Mutations in a nanobody modelled against a flavodoxin-like domain

Target, a flavodoxin-like domain-containing protein from Candidatus Poseidoniales (possibly a single domain of it): MIEKENQIGIYYGSQTGNAELLASDAGALATAYGFENKVAGLDEISVEEFSQNKFVIICTSTWGDGEQPDNAQEMYDMISEVSNDALSGTHFAVLGIGDTAFEMFCESAREWDSLLEQKGGLRTFERAECDVDYEDEADEWLVSTLELMKTEQEKED

Starting nanobody (VHH): QVQLQESGGGLVQAGGSLRLSCAASGGTDSIAVVGWFRQAPGKEREFVAASPWSSGSTYYADSVRGRFTISRDNAKNTVYLEMNSLKPEDTAVYYCAAMLKLSEFISKPEFYDFWGQGTQVTVSS

Backbone model:
Amino acid sequence: MIEKENQIGIYYGSQTGNAELLASDAGALATAYGFENKVAGLDEISVEEFSQNKFVIICTSTWGDGEQPDNAQEMYDMISEVSNDALSGTHFAVLGIGDTAFEMFCESAREWDSLLEQKGGLRTFERAECDVDYEDEADEWLVSTLELMKTEQEKED
Amino acid sequence: QVQLQESGGGLVQAGGSLRLSCAASGGTDSIAVVGWFRQAPGKEREFVAASPWSSGSTYYADSVRGRFTISRDNAKNTVYLEMNSLKPEDTAVYYCAAMLKLSEFISKPEFYDFWGQGTQVTVSS
Repeated sequence: MIEKENQIGIYYGSQTGNAELLASDAGALATAYGFENKVAGLDEISVEEFSQNKFVIICTSTWGDGEQPDNAQEMYDMISEVSNDALSGTHFAVLGIGDTAFEMFCESAREWDSLLEQKGGLRTFERAECDVDYEDEADEWLVSTLELMKTEQEKED
Repeated sequence: QVQLQESGGGLVQAGGSLRLSCAASGGTDSIAVVGWFRQAPGKEREFVAASPWSSGSTYYADSVRGRFTISRDNAKNTVYLEMNSLKPEDTAVYYCAAMLKLSEFISKPEFYDFWGQGTQVTVSS
């Protein structure tokens, strides 16, 4: 039986550092909300660590053809191979940035959002899909997400 | 400093083809992306195509996808734009641009640090 740790894994997929900065901001905000949390690149954790969190926030960017960031592809592939109930008990939300000039806008975020649900995760908040002026939208989304996660945390027992 | 020089523009009949060249010099090791943009009279500069310098990936505006091809000759530090099936609405000054700091926003001109002076392409009906 896998017990979920009462913490937020805040993981980023970024080639340029933009999604990494958003994940760092999310970590600071999560700490202000009273969450134990860890900010890390998707290439810096194991599947076991990913799977242990009660809460997960993914911050990821998309390239024009819908590609995952270089540091996210291996973890995405590994999570794709876990059992379909491996993330049961995990609450998640996905924050995406991309360029609206391309048809595959925020495809990385869409893929992660779908994958986490497929593996048994429960969506806390609808994913965000942000263009070049993402900072205000992302900040509002993070506040809403963390408030909902705090409400969910407080339901326990 | 990166310098970019376009060539290959000219007058062509609708349905015709042209190949534009962008010769890069002066610190080309620092280039992350080379892109092509165009500007028609009275319109804003618009994205046409781009290719990250270190990969074989290519990206196109929807209006040119399937008709234009971006490619690179590393030995010559030159990027090409092959333009086929040209239409009168392709008439514009075409600019080559270089982005030094990789960004997801490759269609946005404000992320490009160096620009060529442009080459005119005119497509007659």

The site consisted mostly of target loops, with aromatic residues (W63, F102), a polar patch (T16, N18, S61) and many acidic side chains. The binder met it chiefly through CDR3, helped by Y59 in CDR2 and framework F47. Residues are numbered sequentially along each chain, without an antibody numbering scheme.

All structures and outcomes below were computed rather than measured, and real binding may differ. Each step mutated the reference, meaning the best design up to that point, and was compared with it.

Step 1. With E104S in CDR3, the binder was predicted to rank below the reference. The glutamate had hydrogen-bonded to target T16, N18 and S61, whereas the variant could not be placed reliably on the target. Serine is also polar, but it is uncharged and was probably too short to reach across this patch.

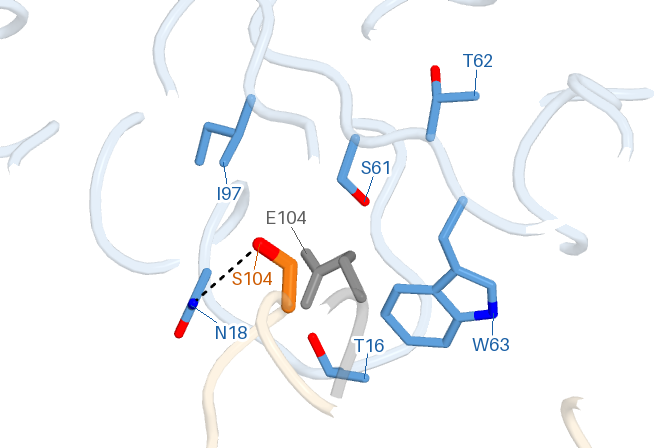
E104S beside target T16, N18, S61 and W63, with the old side chain gray, the new one orange and target residues blue. Each close-up shows one of several predicted models, with close polar atoms joined by dashes; the text counts only contacts that most of the models share.

Step 2. F105P+F111Y, both in CDR3, was expected to come out behind the reference. F105 had packed against target G98, D99, D131, V132 and Y134, and F111 against V132. The variant had no dependable binding geometry. Proline removes an aromatic ring and constrains the backbone, while tyrosine adds a hydroxyl at a nonpolar contact; either could have been responsible.

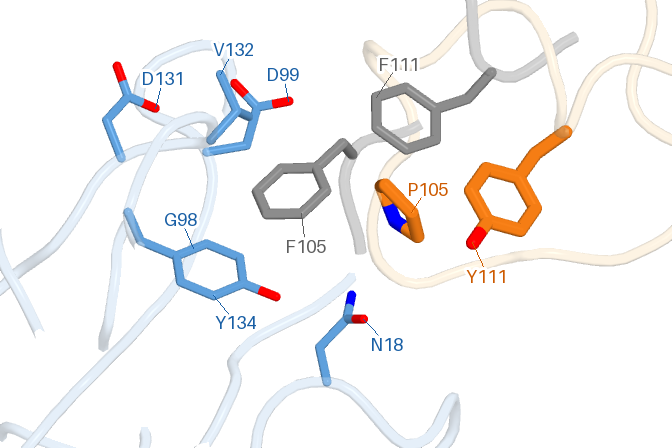
F105P+F111Y with target G98, D99, D131, V132 and Y134.

Step 3. For I106W in CDR3, predicted binding worsened. The isoleucine had rested against target F102, and with tryptophan the model found no convincing complex. Although two aromatic rings can stack, the larger side chain may not have fitted here, where binder F47, Y59 and S107 also met F102.

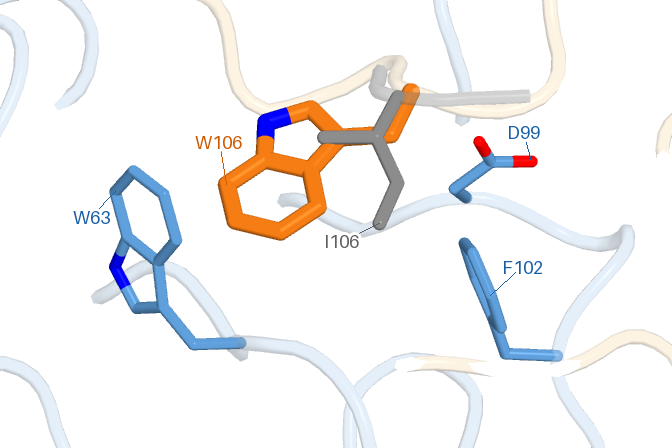
I106W with target W63, D99 and F102.

Step 4. With F105K, the binder was modelled as ranking below the reference, and its placement became uncertain. A positive charge might seem suited to the neighbouring target D99 and D131. However, the phenylalanine had also covered G98, V132 and Y134, and a thin, flexible lysine probably could not replace that broad packing surface.

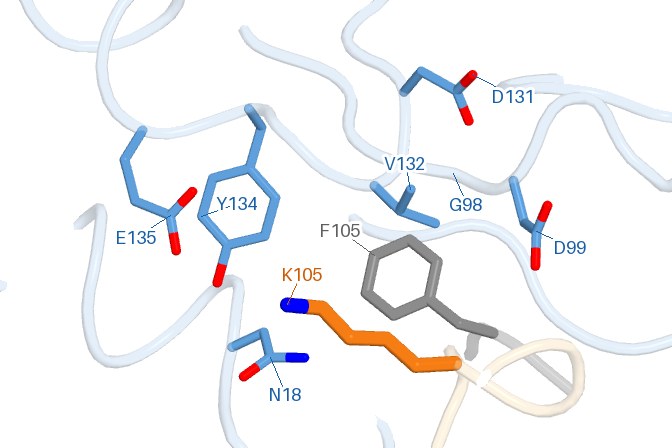
F105K with target D99, D131, V132, Y134 and E135.

Step 5. F105L was predicted to fall behind the reference. Leucine preserved the hydrophobic character of the position, yet no reliable arrangement replaced the ring's packing between target G98 and Y134. Together with step 4, this suggested that the size and flatness of phenylalanine mattered as well as its hydrophobicity.

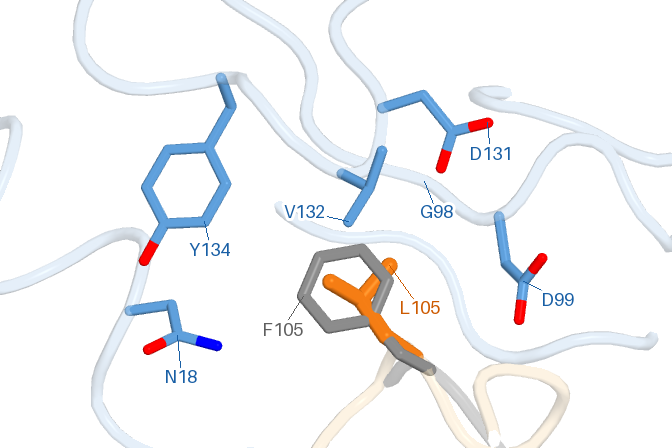
F105L with target G98, D99, D131, V132 and Y134.

Step 6. For S103Q+E110R, both in CDR3, predicted binding improved. S103 had only grazed target T16 and W63, whereas the longer glutamine hydrogen-bonded to N18. E110 had made no lasting contact, whereas arginine formed a salt bridge with target D133. Binder I106 also gained a backbone hydrogen bond to target D99. Added polar reach and a charge reversal beside an acidic surface were both plausible benefits, but this step could not separate them. The double mutant became the reference.

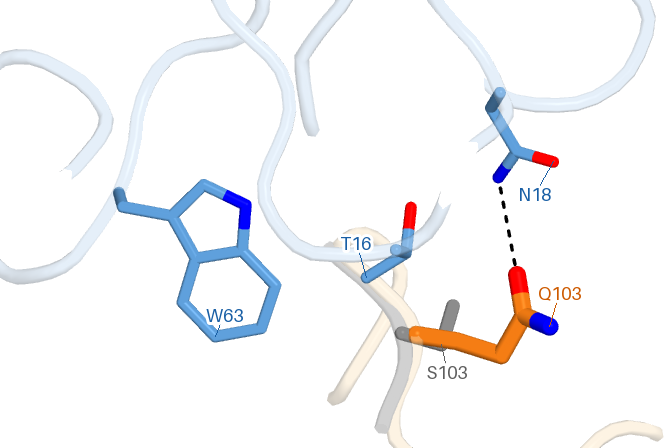
S103Q with target T16, N18 and W63.

Step 7. With L102Y in CDR3, the binder was expected to rank below the reference. Leucine had packed on target T16 and W63; tyrosine kept only W63, and binder E104 lost its packing against target N18. The bulkier, more rigid side chain may have sat poorly in this space and disturbed the adjoining loop residues.

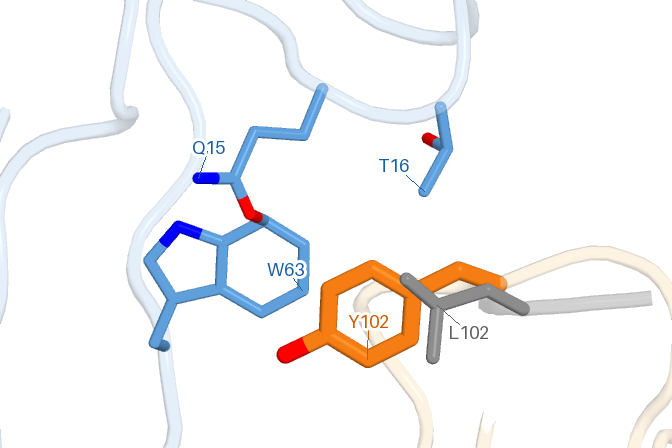
L102Y with target Q15, T16 and W63.

Step 8. R110Q was predicted to come out about level with the reference. The salt bridge to target D133 disappeared, and glutamine merely brushed V132. That bridge therefore seemed dispensable, and the gain in step 6 may have owed more to Q103 or to removing the negative charge of E110. The reference kept R110.

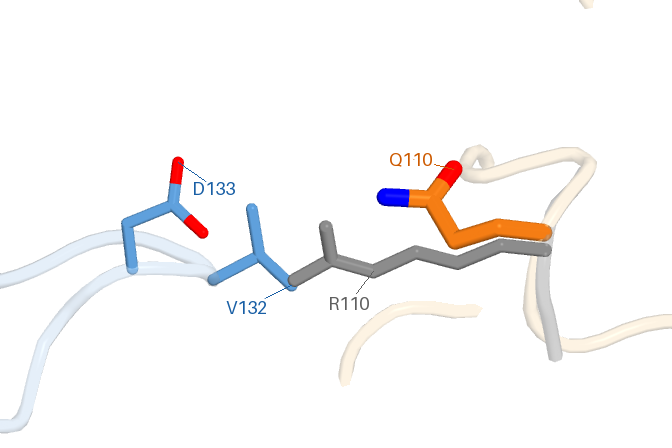
R110Q with target V132 and D133.

Step 9. For E104L, predicted binding worsened greatly. In the reference, the glutamate hydrogen-bonded to target T16, N18 and S61 and packed against these residues and W63. The leucine variant yielded no trustworthy complex. Leucine offers comparable bulk but cannot accept hydrogen bonds, so it would probably leave the target's polar groups without a partner.

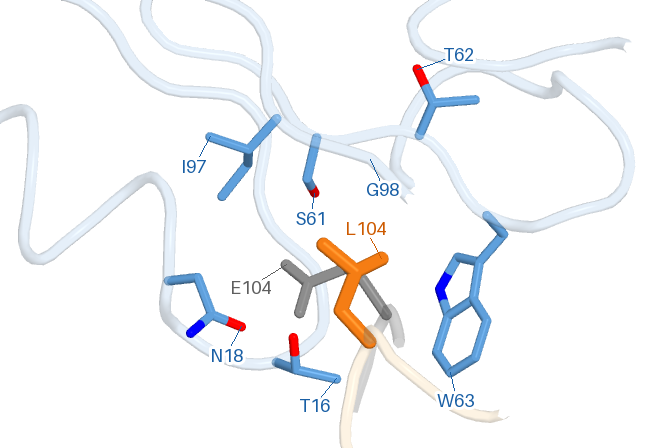
E104L with target T16, N18, S61, W63 and I97.

Step 10. With P52E in CDR2, the binder was predicted to rank far above the reference. Proline had no persistent target contact, and glutamate made only a glancing one with W63, while binder E104 gained packing against target I97. These small changes did not explain so large an effect. Removing proline may have let CDR2 settle differently, but this remained conjecture. P52E was carried into the reference.

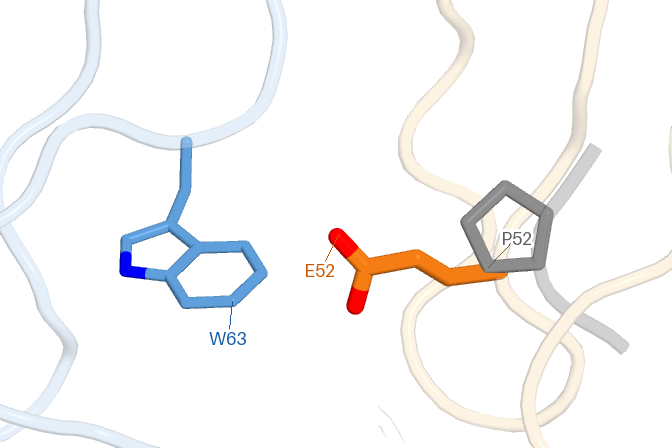
P52E with target W63.

Step 11. T58H+E104R, in CDR2 and CDR3 respectively, was expected to come out far behind the reference. T58 had lain only marginally against target G64, while E104 had hydrogen-bonded to T16 and N18 and packed on S61, W63 and I97. The variant's position on the target was poorly defined. Arginine is longer than glutamate, oppositely charged and a hydrogen-bond donor, making it the likelier cause in view of steps 1 and 9, although T58H was never tried alone.

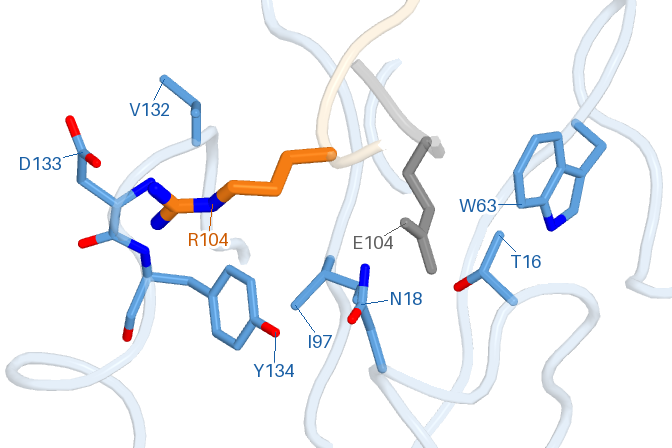
E104R, with the variant laid onto the earlier design's pose, beside target T16, N18, W63 and I97.

Step 12. For L102Y, now in the background containing E52, predicted binding worsened greatly. This time tyrosine packed on both target T16 and W63, as leucine had, so the contacts did not account for the result. Loss of the T16 contact could thus not be the general explanation; a poor fit of the larger ring was compatible with both attempts.

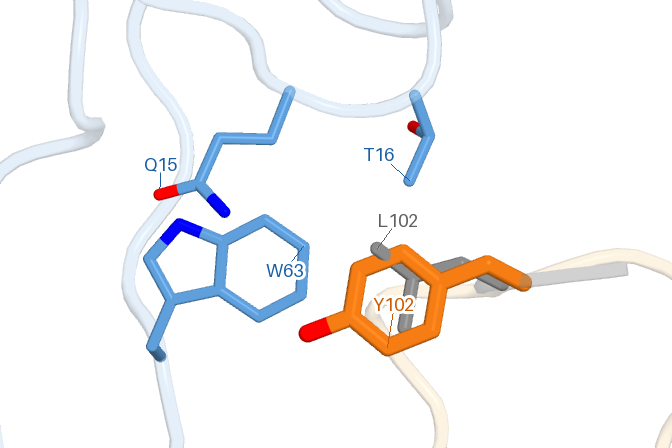
L102Y beside target Q15, T16 and W63.

Step 13. With S55R in CDR2, the binder was modelled as ranking above the reference. Serine had not engaged the target consistently. Arginine formed salt bridges with target E67 and D70 and packed against Q15 and D70, while binder S57 gained a hydrogen bond to E67. A long, positive side chain apparently suited this acidic edge, extending the interface beyond the CDR3 contacts. S55R joined the reference.

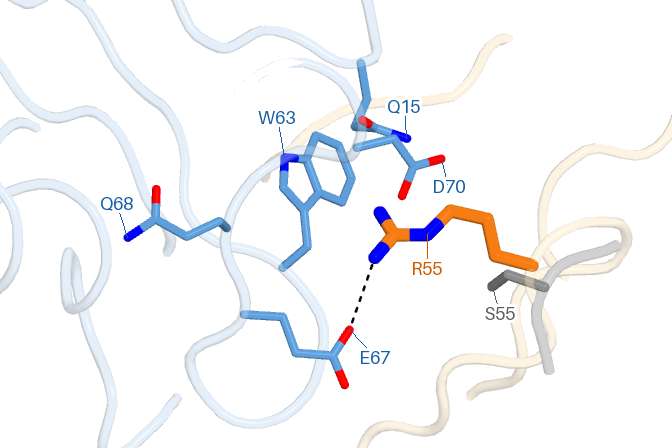
S55R with target Q15, W63, E67, Q68 and D70.

Step 14. F105I was predicted to finish far behind the reference. The phenylalanine had packed on target G98, D131, V132 and Y134, and without it the model again could not settle on a binding mode. Like leucine, the branched isoleucine probably lacked the reach and flat face needed to span these residues.

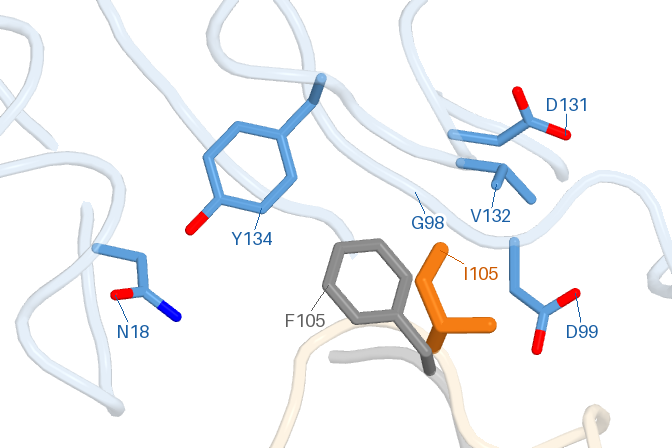
F105I with target G98, D131, V132 and Y134.

Step 15. For S57I in CDR2, predicted binding held about steady. The serine's hydrogen bond to target E67 gave way to slight contact with G64 and E67. Binder R55 lost its salt bridge to E67 but gained a hydrogen bond to target Q15. Either these changes offset each other or the E67 contacts contributed little. The reference kept S57.

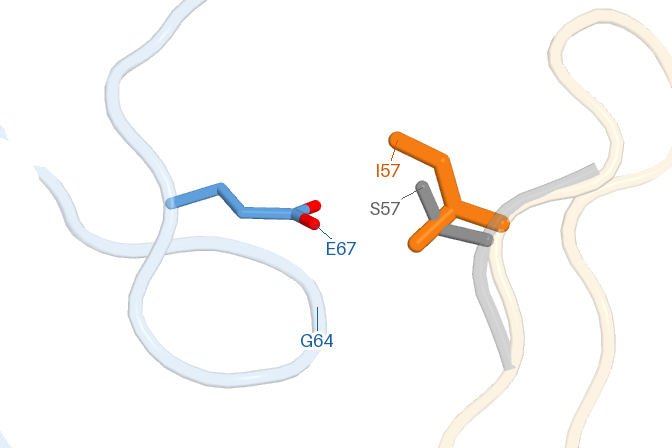
S57I with target G64 and E67.

The best design overall was that of step 13, carrying P52E+S55R+S103Q+E110R. It was predicted to bind far better than the starting nanobody, and its interface was modelled with confidence.

Final sequence: QVQLQESGGGLVQAGGSLRLSCAASGGTDSIAVVGWFRQAPGKEREFVAASEWSRGSTYYADSVRGRFTISRDNAKNTVYLEMNSLKPEDTAVYYCAAMLKLQEFISKPRFYDFWGQGTQVTVSS

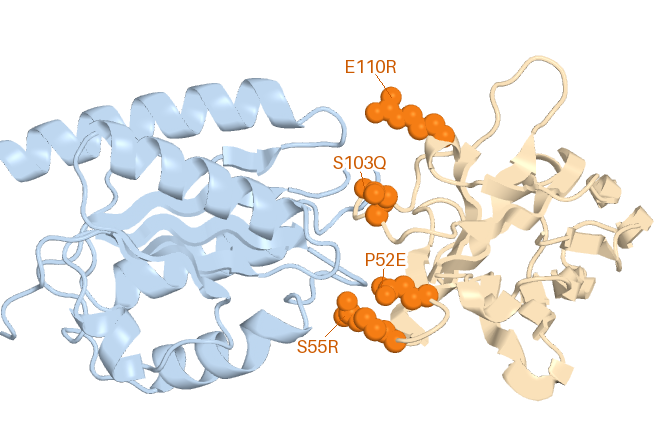
The whole final complex, with the target pale blue, the binder pale orange and side chains that differ from the start as orange spheres.

For this target, the predictions favored a preserved CDR3 core: a glutamate at binder position 104 accepting hydrogen bonds from target T16 and N18, a phenylalanine at 105 spanning target G98, D131, V132 and Y134, and aliphatic residues at 102 and 106 against target W63 and F102, respectively. Binder S107 and K108, never varied, supplied polar and ionic contacts with target D99, and K108 also paired with D131.

Around that core, the predictions favored arginine at binder position 55 facing the acidic target E67 and D70, and glutamate over proline at 52, for reasons that remained unclear. Glutamine at 103, reaching target N18, was favored in combination with arginine or glutamine at 110, while 57 tolerated serine or isoleucine. The changes to avoid, by the same predictions, were larger aromatics at 102 or 106, aliphatic or basic replacements for F105, and loss of the carboxylate at 104, even though the target is acidic overall.